Designing an antibody against a Brochothrix thermosphacta immunoglobulin-like domain

A glutamate ends the target's chain, the last of three in a row, and carries negative charge on both its side chain and its terminus. The target is an immunoglobulin-like domain-containing protein from Brochothrix thermosphacta, and the binder is an antibody Fv. All structures and effects on binding here are a model's informed guesses, not measurements.

Target sequence: MSTKRPEPPTIKPNPFYENKTGINGKYTGEINHAIAFLNNSAKAKGGTFSNGNFFYYIGSGVTINDKLEIQGYDINSQPVTEKINIEILKATTEEE

Starting design: VH: EVQLVESGGGVVQPGGSLRLSCAASGFTSNLGRMSWIRQAPGKGLEWVSGIRRRRNKTYYRDSVKGRFTISRDNSRKTLYLQMNSLRAEDTAVYYCAREDEKYYDSFGLAYWGQGTTVTVSS VL: DIVMTQTPLSLPVTPGEPASISCRSNQDLDDEINPMSLEWYLQKPGQSPRLLIYKILLRASGVPDRFSGSGAGTDFTLRISRVEAEDVGVYYCMQSLKYPYTFGQGTKVDIK

Folding the sequences together gives this model.
């Protein structure tokens, strides 16, 4: 029987560029899935978490004027991280 | 039911020319980012040329620049590779491949044809 | 051009045991605009290549969950948690950050 308490999970998203459809970054601990919040509205349950990296598909339509956050959840759908604000940056590529 | 089918391979002498075709079917959108990848007998995969969705911007590995031309006809959903001044080292199976794209994101070369064989020998 | 280096080049495996393949780039693939531009492909004997993993860690459609990808920067790994006989073939990593796209040399996975 273990009495050791694990460190709280963390989620560290990269800045989100306006013309992208996925949130990505690093994480620690046990995270099963995530929910993004776009202008305080919860998006779909999703995200792939593997070996310290994650990717969450949010779709198109996020703009520099939006508020974007993400929160990690355990297998029982309990939040295990804070809501983390994601900086949105203007697209810099002139191609496609 | 999505499918890529290459054709136009054959045997040609050094200095000769061939045109490869890749017919796309079953896709619901216009052609996106596509590539030609080749594999010499007993060797690994080698990217040869690519074309982007917009403006048909084209890209080539250095060893084929000036000899090969990638192009496409979106109305016929067909990708082409014109190969001129062929050399023995161009001998390979040539695959066409299409990226899986959502909005401006690419999700890897998700669709591959069966390949067409090009043999350059004297 | 970005050079991709795979190790090992030959990987004999015992079914039921784990296996790992390493892929290193000579340039950082951690891009502000197009991060995670690293894929893994499998070419089974006599077949065309097929996409296994994209964006470092995402499984393509129909790929069993025994396959996983990880890594960042210049160092990437494909892991098979329990090798099966059907997993034999040549595995390639590829960077898709910059043209020309470039593959690793391939890792031939075969049953011991």
């Amino acid at each position: 029987m273990s009495t050791k308490r694990p460190e709280p999970p963390t989620i560290k998203p990269n800045p989100f560029y306006e013309n992208k459809t996925g949130i990505n970054g690093k994480y620690t601990g046990e995270i099963n899935h995530a929910i993004a919040f776009l202008n305080n509205s919860a998006k779909a349950k999703g995200g792939t978490f593997s070996n310290g990296n994650f990717f969450y598909y949010i779709g198109s339509g996020v703009t520099i004027n939006d508020k974007l956050e993400i929160q990690g959840y355990d297998i029982n759908s309990q939040p295990v991280t804070e809501k983390i604000n994601i900086e949105i940056l203007k697209a810099t590529t002139e191609e496609e | 039911e999505v499918q890529l089918v290459e054709s136009g391979g054959g045997v040609v002498q050094p200095g000769g020319s061939l045109r490869l075709s890749c017919a796309a079917s079953g896709f619901t959108s216009n052609l996106g980012r596509m590539s030609w990848i080749r594999q010499a007998p007993g060797k690994g995969l080698e990217w040869v040329s690519g074309i982007r969705r917009r403006r048909n911007k084209t890209y080539y590995r250095d060893s084929v620049k000036g000899r090969f031309t990638i192009s496409r006809d979106n109305s016929r959903k067909t990708l082409y590779l014109q190969m001129n001044s062929l050399r023995a080292e161009d001998t390979a199976v040539y695959y066409c491949a299409r990226e899986d794209e959502k909005y401006y994101d690419s999700f890897g070369l998700a669709y591959w044809g069966q390949g067409t064989t090009v043999t350059v020998s004297s | 051009d970005i050079v991709m280096t795979q190790t090992p080049l030959s990987l004999p495996v015992t079914p039921g045991e784990p296996a790992s393949i390493s892929c290193r780039s000579n340039q950082d693939l951690d891009d502000e605009i197009n991060p995670m531009s690293l894929e893994w492909y499998l070419q089974k004997p006599g077949q065309s290549p097929r996409l296994l993993i994209y964006k470092i860690l995402l499984r393509a459609s129909g790929v069993p969950d025994r396959f996983s990808g990880s890594g960042a920067g210049t160092d990437f790994t494909l892991r098979i948690s329990r090798v099966e006989a059907e997993d034999v073939g040549v595995y390639y990593c590829m960077q898709s950050l910059k043209y020309p796209y470039t593959f690793g040399q391939g890792t031939k996975v075969d049953i011991k």

Numbering runs sequentially along each chain. Binder residues are marked heavy-chain or light-chain, and the parent sequence is the best design so far.

Q: Does predicted binding survive light-chain L to P at position 57 intact?

A: No, it weakens, and the parent sequence stays. The leucine rests against target T48, S50 and N53, whereas the proline variant cannot be placed reliably. Proline reaches less far and constrains the backbone, either of which could disturb this contact.

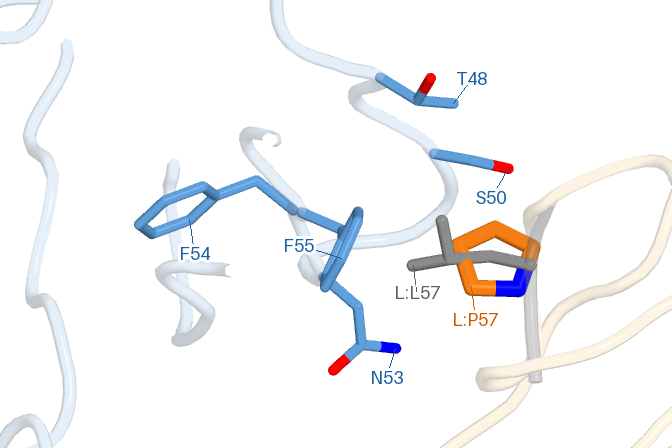
Light-chain L to P at position 57 near target T48, S50 and N53, with the old side chain gray, the new one orange and target residues blue. Here and below, any dashes link polar atoms that lie close in one sampled model; some don't hold up in repeat predictions, and the text doesn't count them.

Q: With heavy-chain R to K at position 53 and light-chain I to E at position 33, is the variant a better binder than the parent sequence?

A: Yes, it is predicted to be better, and both edits carry forward. Heavy-chain position 53 loses its backbone hydrogen bond to target E96. Light-chain I33 touches target Y17 and T92, while the glutamate keeps only Y17. These contacts do not explain the gain, and neither edit can take sole credit.

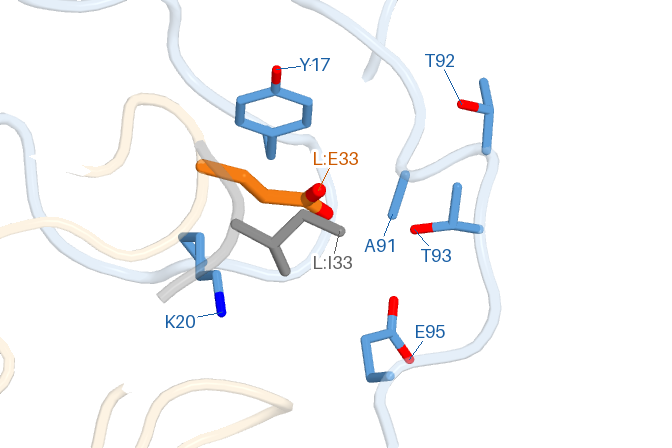
Light-chain I to E at position 33, with target Y17, A91, T92 and T93.

Q: Is it true that heavy-chain Y to R at position 59 and light-chain E to Q at position 33 would leave binding unaffected?

A: No, predicted binding drops, so both are discarded. In the parent sequence, the tyrosine hydrogen-bonds to target E96 and the glutamate lies against target Y17. The variant has no dependable docking, leaving it unclear whether the changed hydrogen-bond donor or the lost negative charge matters more.

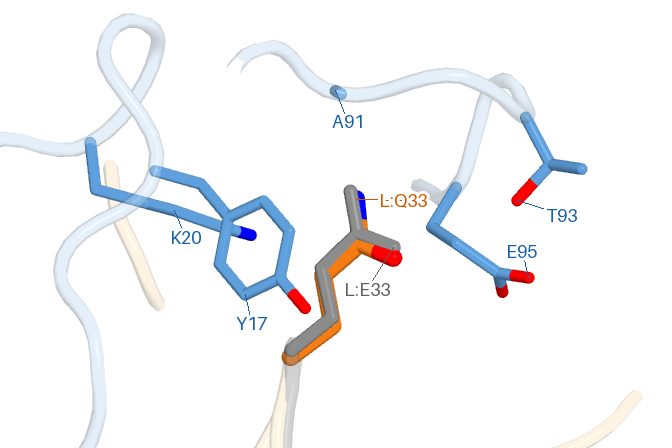
Light-chain E to Q at position 33, with target Y17, K20 and T93.

Q: Does binding come through heavy-chain D to T at position 105 intact?

A: No, the prediction weakens sharply, and aspartate stays. It lies against target K20 and hydrogen-bonds to both the backbone and side chain of target T21. With threonine, the model finds no convincing complex. A carboxylate can accept several hydrogen bonds while complementing a nearby lysine, which a neutral hydroxyl probably cannot match.

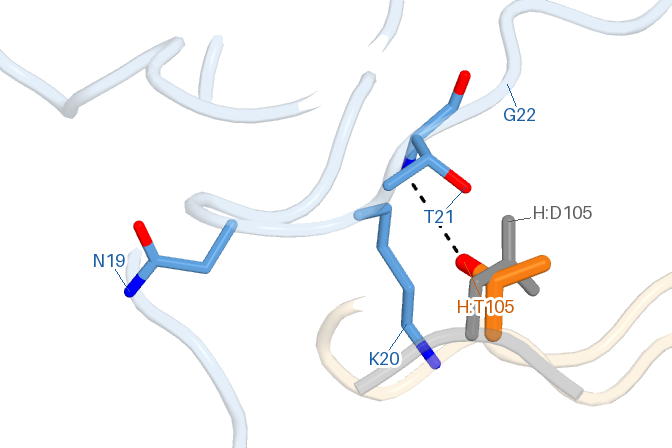
Heavy-chain D to T at position 105, with target K20, T21 and G22.

Q: Do heavy-chain Y to N at position 59 and light-chain L to F at position 58 make a better binder?

A: No, the variant is predicted to be poorer and is set aside. The tyrosine bonds to target E96, and the leucine nestles against target T48 and F55; after the edits, placement is uncertain. Asparagine may be too short, phenylalanine too bulky, or both.

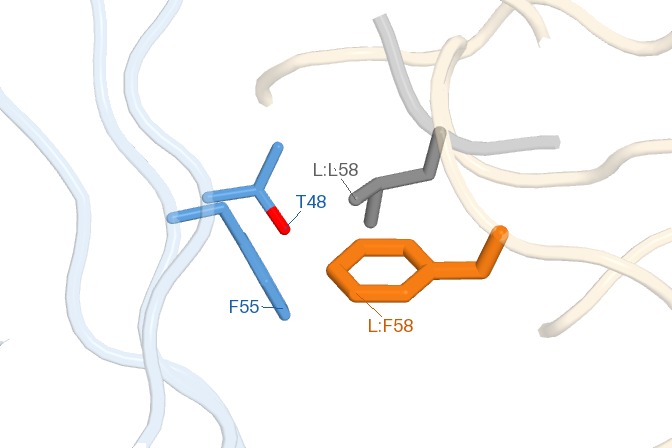
Light-chain L to F at position 58, with target T48 and F55.

Q: Would heavy-chain R to I at position 52 leave binding unaffected?

A: Yes, it is essentially unaffected in the model, and the parent sequence stands. Arginine touches target E95 and hydrogen-bonds to its backbone, while isoleucine keeps only the touch. A bond to a presumably mobile tail may be worth little.

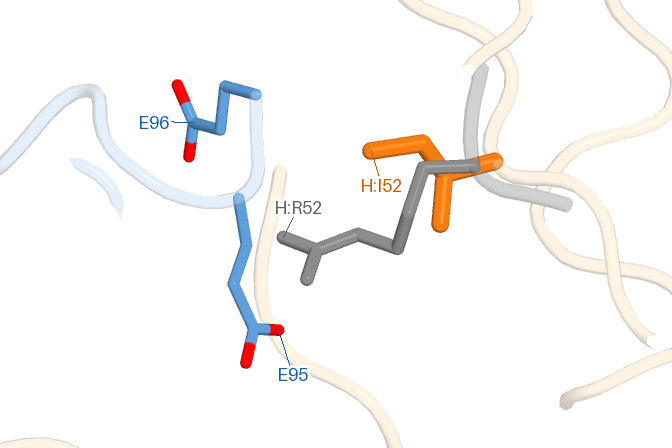
Heavy-chain R to I at position 52, with target E95 and E96.

Q: Does binding survive heavy-chain Y to S at position 59 together with light-chain D to T at position 30?

A: No, it is predicted to weaken greatly, and neither edit is kept. They remove the tyrosine that bonds to target E96 and the aspartate that forms a salt bridge with target K26, and no trustworthy arrangement emerges. All three variants replacing heavy-chain Y59 fare worse, but each has a second edit, so the tyrosine's importance is only suggested.

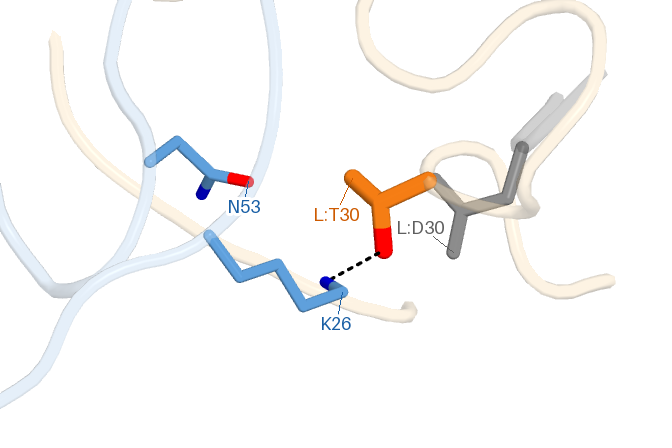
Light-chain D to T at position 30, with target K26 and N53.

Q: Is the variant with light-chain E to P at position 32 and light-chain Y to R at position 99 the better binder?

A: Yes, by prediction, and it becomes the parent sequence. Light-chain E32 grazes target P15 and Y17, and proline grazes only Y17. Light-chain Y99 has no lasting contact, but arginine forms a salt bridge with target E96. Heavy-chain R33 and R52 also gain contacts with the acidic tail, while heavy-chain K102 and Y103 lose theirs with target Y57, N19 and S60. Better charge pairing is a plausible reason, though the proline may contribute.

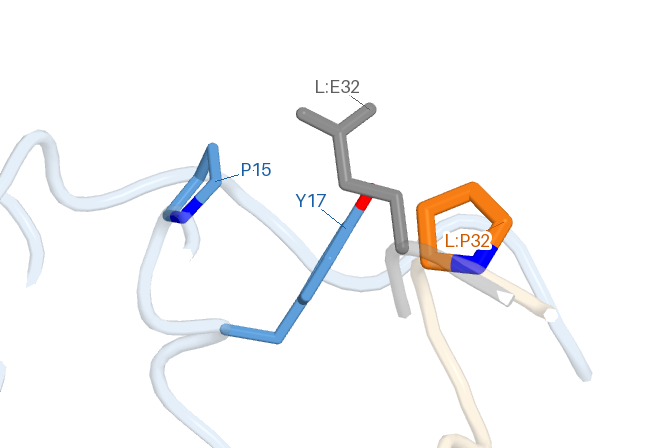
Light-chain E to P at position 32, with target P15 and Y17.

Q: Is it true that light-chain E to Y at position 33 would make no difference to binding?

A: No, computed binding falls, so glutamate stays. By now it touches target Y17 and A91 and hydrogen-bonds to the backbones and side chains of target T92 and T93. Tyrosine keeps Y17 and T92 and adds bonds to target N19 and K20, but gives up A91 and T93. Elsewhere, light-chain D30 gains a salt bridge and heavy-chain R52 loses one. The carboxylate seems better suited to holding the two threonines.

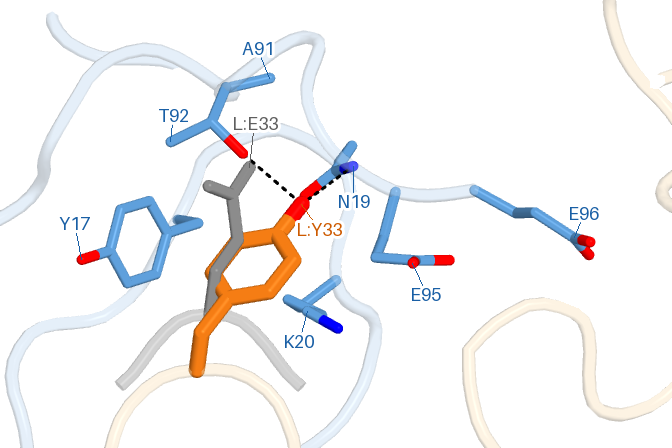
Light-chain E to Y at position 33, with target Y17, N19, K20 and T92.

Q: Does binding survive light-chain L to F at position 57 intact?

A: Yes, and the prediction improves, so phenylalanine carries forward. Leucine here touches target T48, N53 and F54; the ring keeps these and adds S50. Heavy-chain D105 also gains a bond to the backbone of target G22, while light-chain P35 leaves target N24. A broad nonpolar ring probably covers this patch of strands more fully.

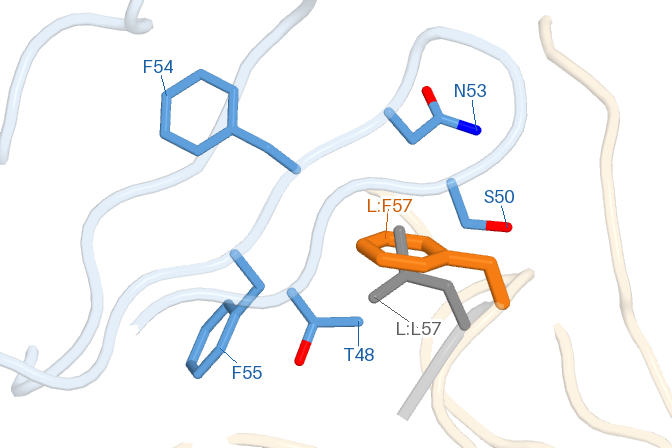
Light-chain L to F at position 57, with target T48, S50, N53 and F54.

Q: Does heavy-chain R to I at position 52 now give a better binder than the parent sequence?

A: No, they are predicted to be on par, and arginine remains. It touches target E94 and E96 and forms a salt bridge with E94, whereas isoleucine simply leans on target E95. Even this charge pair appears dispensable, perhaps because it is exposed to water.

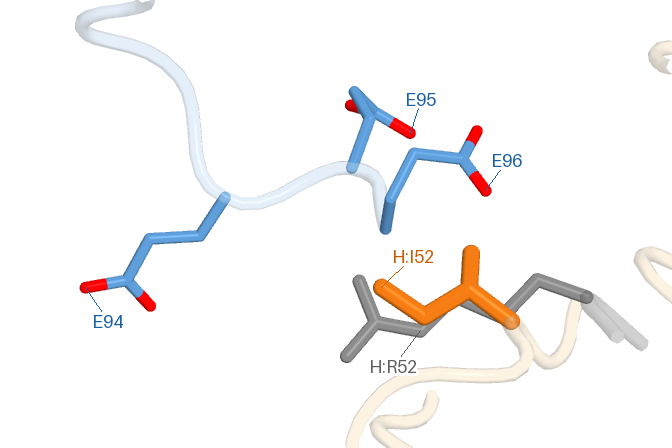
Heavy-chain R to I at position 52, with target E94, E95 and E96.

Q: Would binding be unaffected by heavy-chain E to L at position 101?

A: No, predicted binding rises, and the edit is adopted. Neither side chain holds a steady contact with the target, so the effect looks indirect. Heavy-chain K102 regains target Y57, and heavy-chain Y103 regains target N19 and S60, while heavy-chain R52 and Y104 let go of target E94 and F55, respectively. Leucine may reposition the loop or ease repulsion from the acidic tail, since the glutamate sits near target E96 in the starting design.

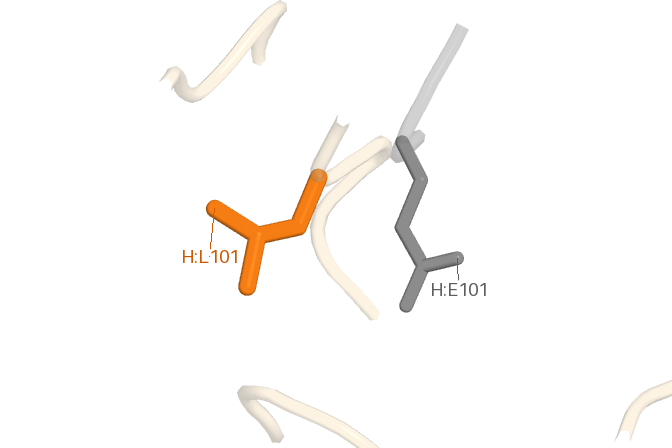
Heavy-chain E to L at position 101, with no target residue close enough to be drawn.

Q: Does binding stay intact with light-chain F to V at position 57?

A: No, it weakens markedly in the model, and phenylalanine stays. The ring spans target T48, S50, N53, F54 and F55, but valine reaches only S50. Being nonpolar is apparently not enough without the size to cover the patch.

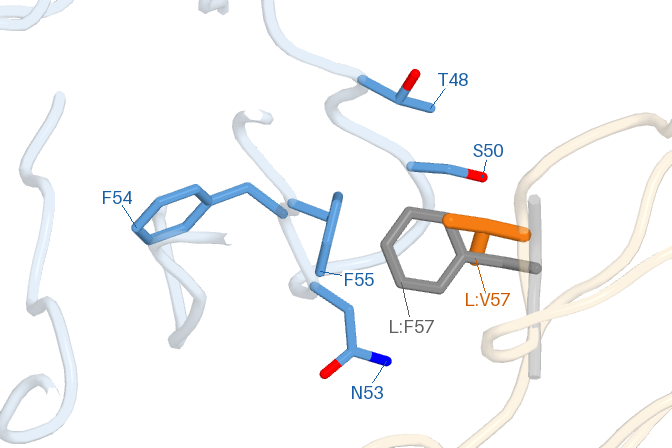
Light-chain F to V at position 57, with target T48, S50, N53, F54 and F55.

Q: Do heavy-chain N to D at position 30 and heavy-chain R to I at position 52 yield a better binder?

A: No, the predictions are level, and neither edit is retained. Heavy-chain position 30 has no stable contact before or after, and isoleucine rests on target E96 as arginine does. The unchanged contacts fit the unchanged outcome.

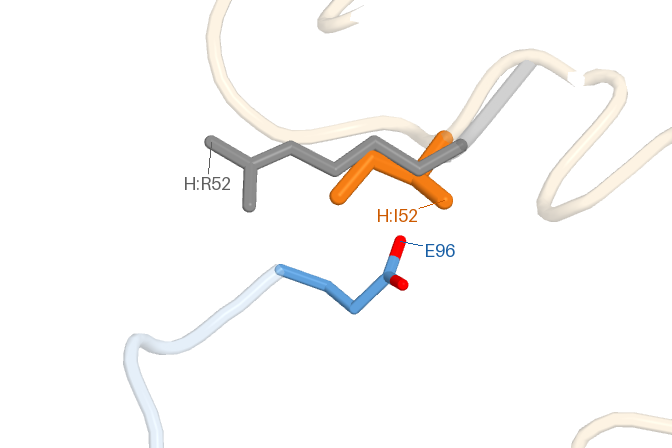
Heavy-chain R to I at position 52, with target E96.

Q: Is it true that light-chain L to Y at position 58 would leave binding as it is?

A: No, predicted binding drops steeply, so leucine stays. Tyrosine keeps the contacts with target T48 and F55 and adds a hydrogen bond to the F55 backbone. However, light-chain F57 loses target F54 and F55, and light-chain S70 loses target N51. The extra bulk probably displaces its neighbor, which also fits the earlier variant with phenylalanine here.

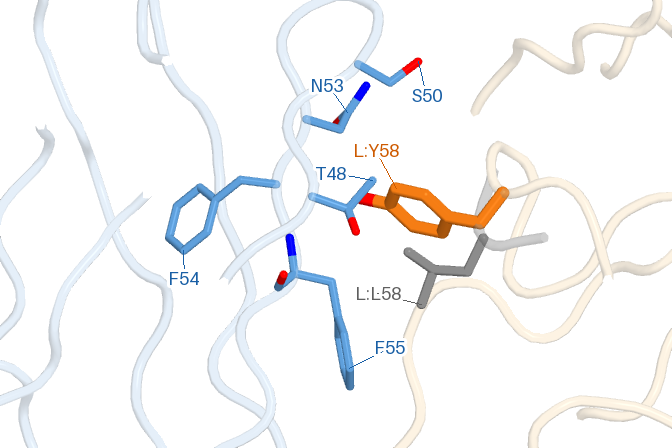
Light-chain L to Y at position 58, with target T48, F54 and F55.

Q: Does binding survive heavy-chain R to I at position 52 along with light-chain A to S at position 60?

A: Yes, it is predicted to be intact but no better, so the parent sequence holds. The heavy-chain contact slides from target E96 to E95, and light-chain position 60 engages the target with neither side chain. The tail again seems accommodating.

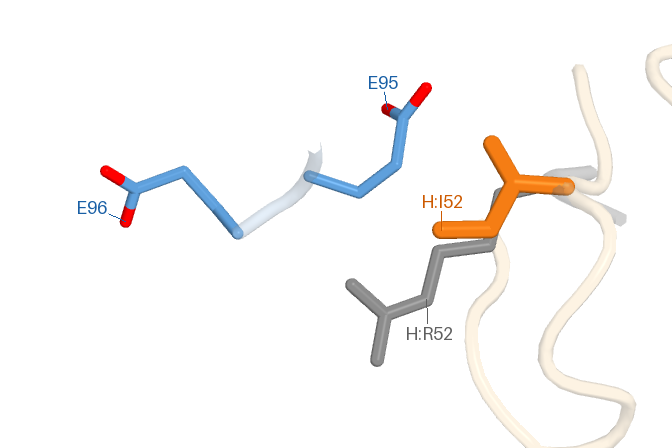
Heavy-chain R to I at position 52, with target E95 and E96.

Q: Is the variant with heavy-chain R to H at position 54 and light-chain F to H at position 57 a better binder?

A: No, it is predicted to be much poorer and is dropped. The heavy-chain histidine settles against target E96, which arginine only brushes, but heavy-chain R33 loses its salt bridge there. The light-chain histidine keeps target N53 and F54 while losing T48, S50 and F55. Its smaller, more polar ring is a likely cause, though the edits are not separated.

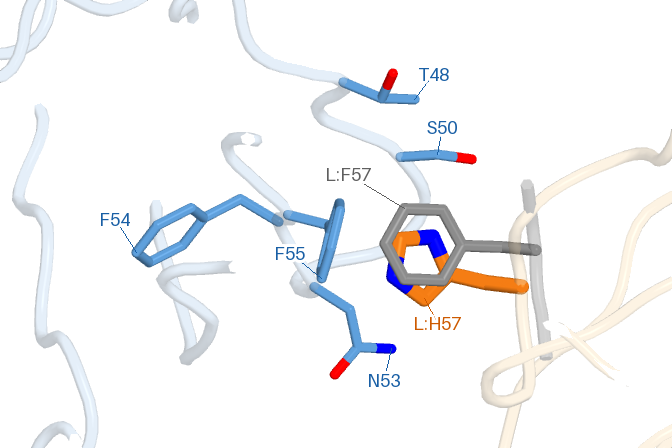
Light-chain F to H at position 57, with target T48, S50, N53, F54 and F55.

The best design carries heavy-chain K53 and L101 with light-chain P32, E33, F57 and R99. It is predicted to bind far better than the starting design, with a confidently modelled interface.

Final design: VH: EVQLVESGGGVVQPGGSLRLSCAASGFTSNLGRMSWIRQAPGKGLEWVSGIRKRRNKTYYRDSVKGRFTISRDNSRKTLYLQMNSLRAEDTAVYYCAREDLKYYDSFGLAYWGQGTTVTVSS VL: DIVMTQTPLSLPVTPGEPASISCRSNQDLDDPENPMSLEWYLQKPGQSPRLLIYKIFLRASGVPDRFSGSGAGTDFTLRISRVEAEDVGVYYCMQSLKRPYTFGQGTKVDIK

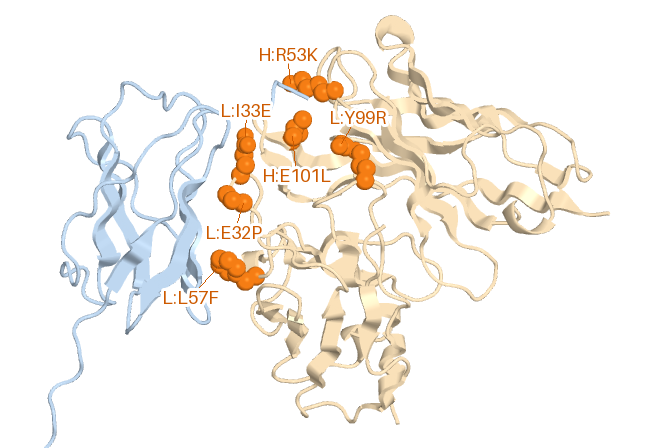
The whole final complex, with the target pale blue, the binder pale orange and side chains that differ from the start as orange spheres.

On the strands around target T48, F54 and F55, the predictions favor a large nonpolar ring at light-chain position 57 beside a compact leucine at 58. They disfavor proline, valine and probably histidine at the first, and aromatic bulk at the second.

They also favor carboxylates in two places: heavy-chain D105 against target K20 and T21, and light-chain E33 against target T92 and T93. Threonine at the former and tyrosine at the latter are best avoided.

Around target E96, the favored design has arginines at heavy-chain position 33 and light-chain position 99, and leucine rather than glutamate at heavy-chain position 101. Heavy-chain position 52 accepts arginine or isoleucine. Keeping heavy-chain Y59 and light-chain D30 looks prudent, although the evidence for them, as for light-chain R99, comes only from paired edits.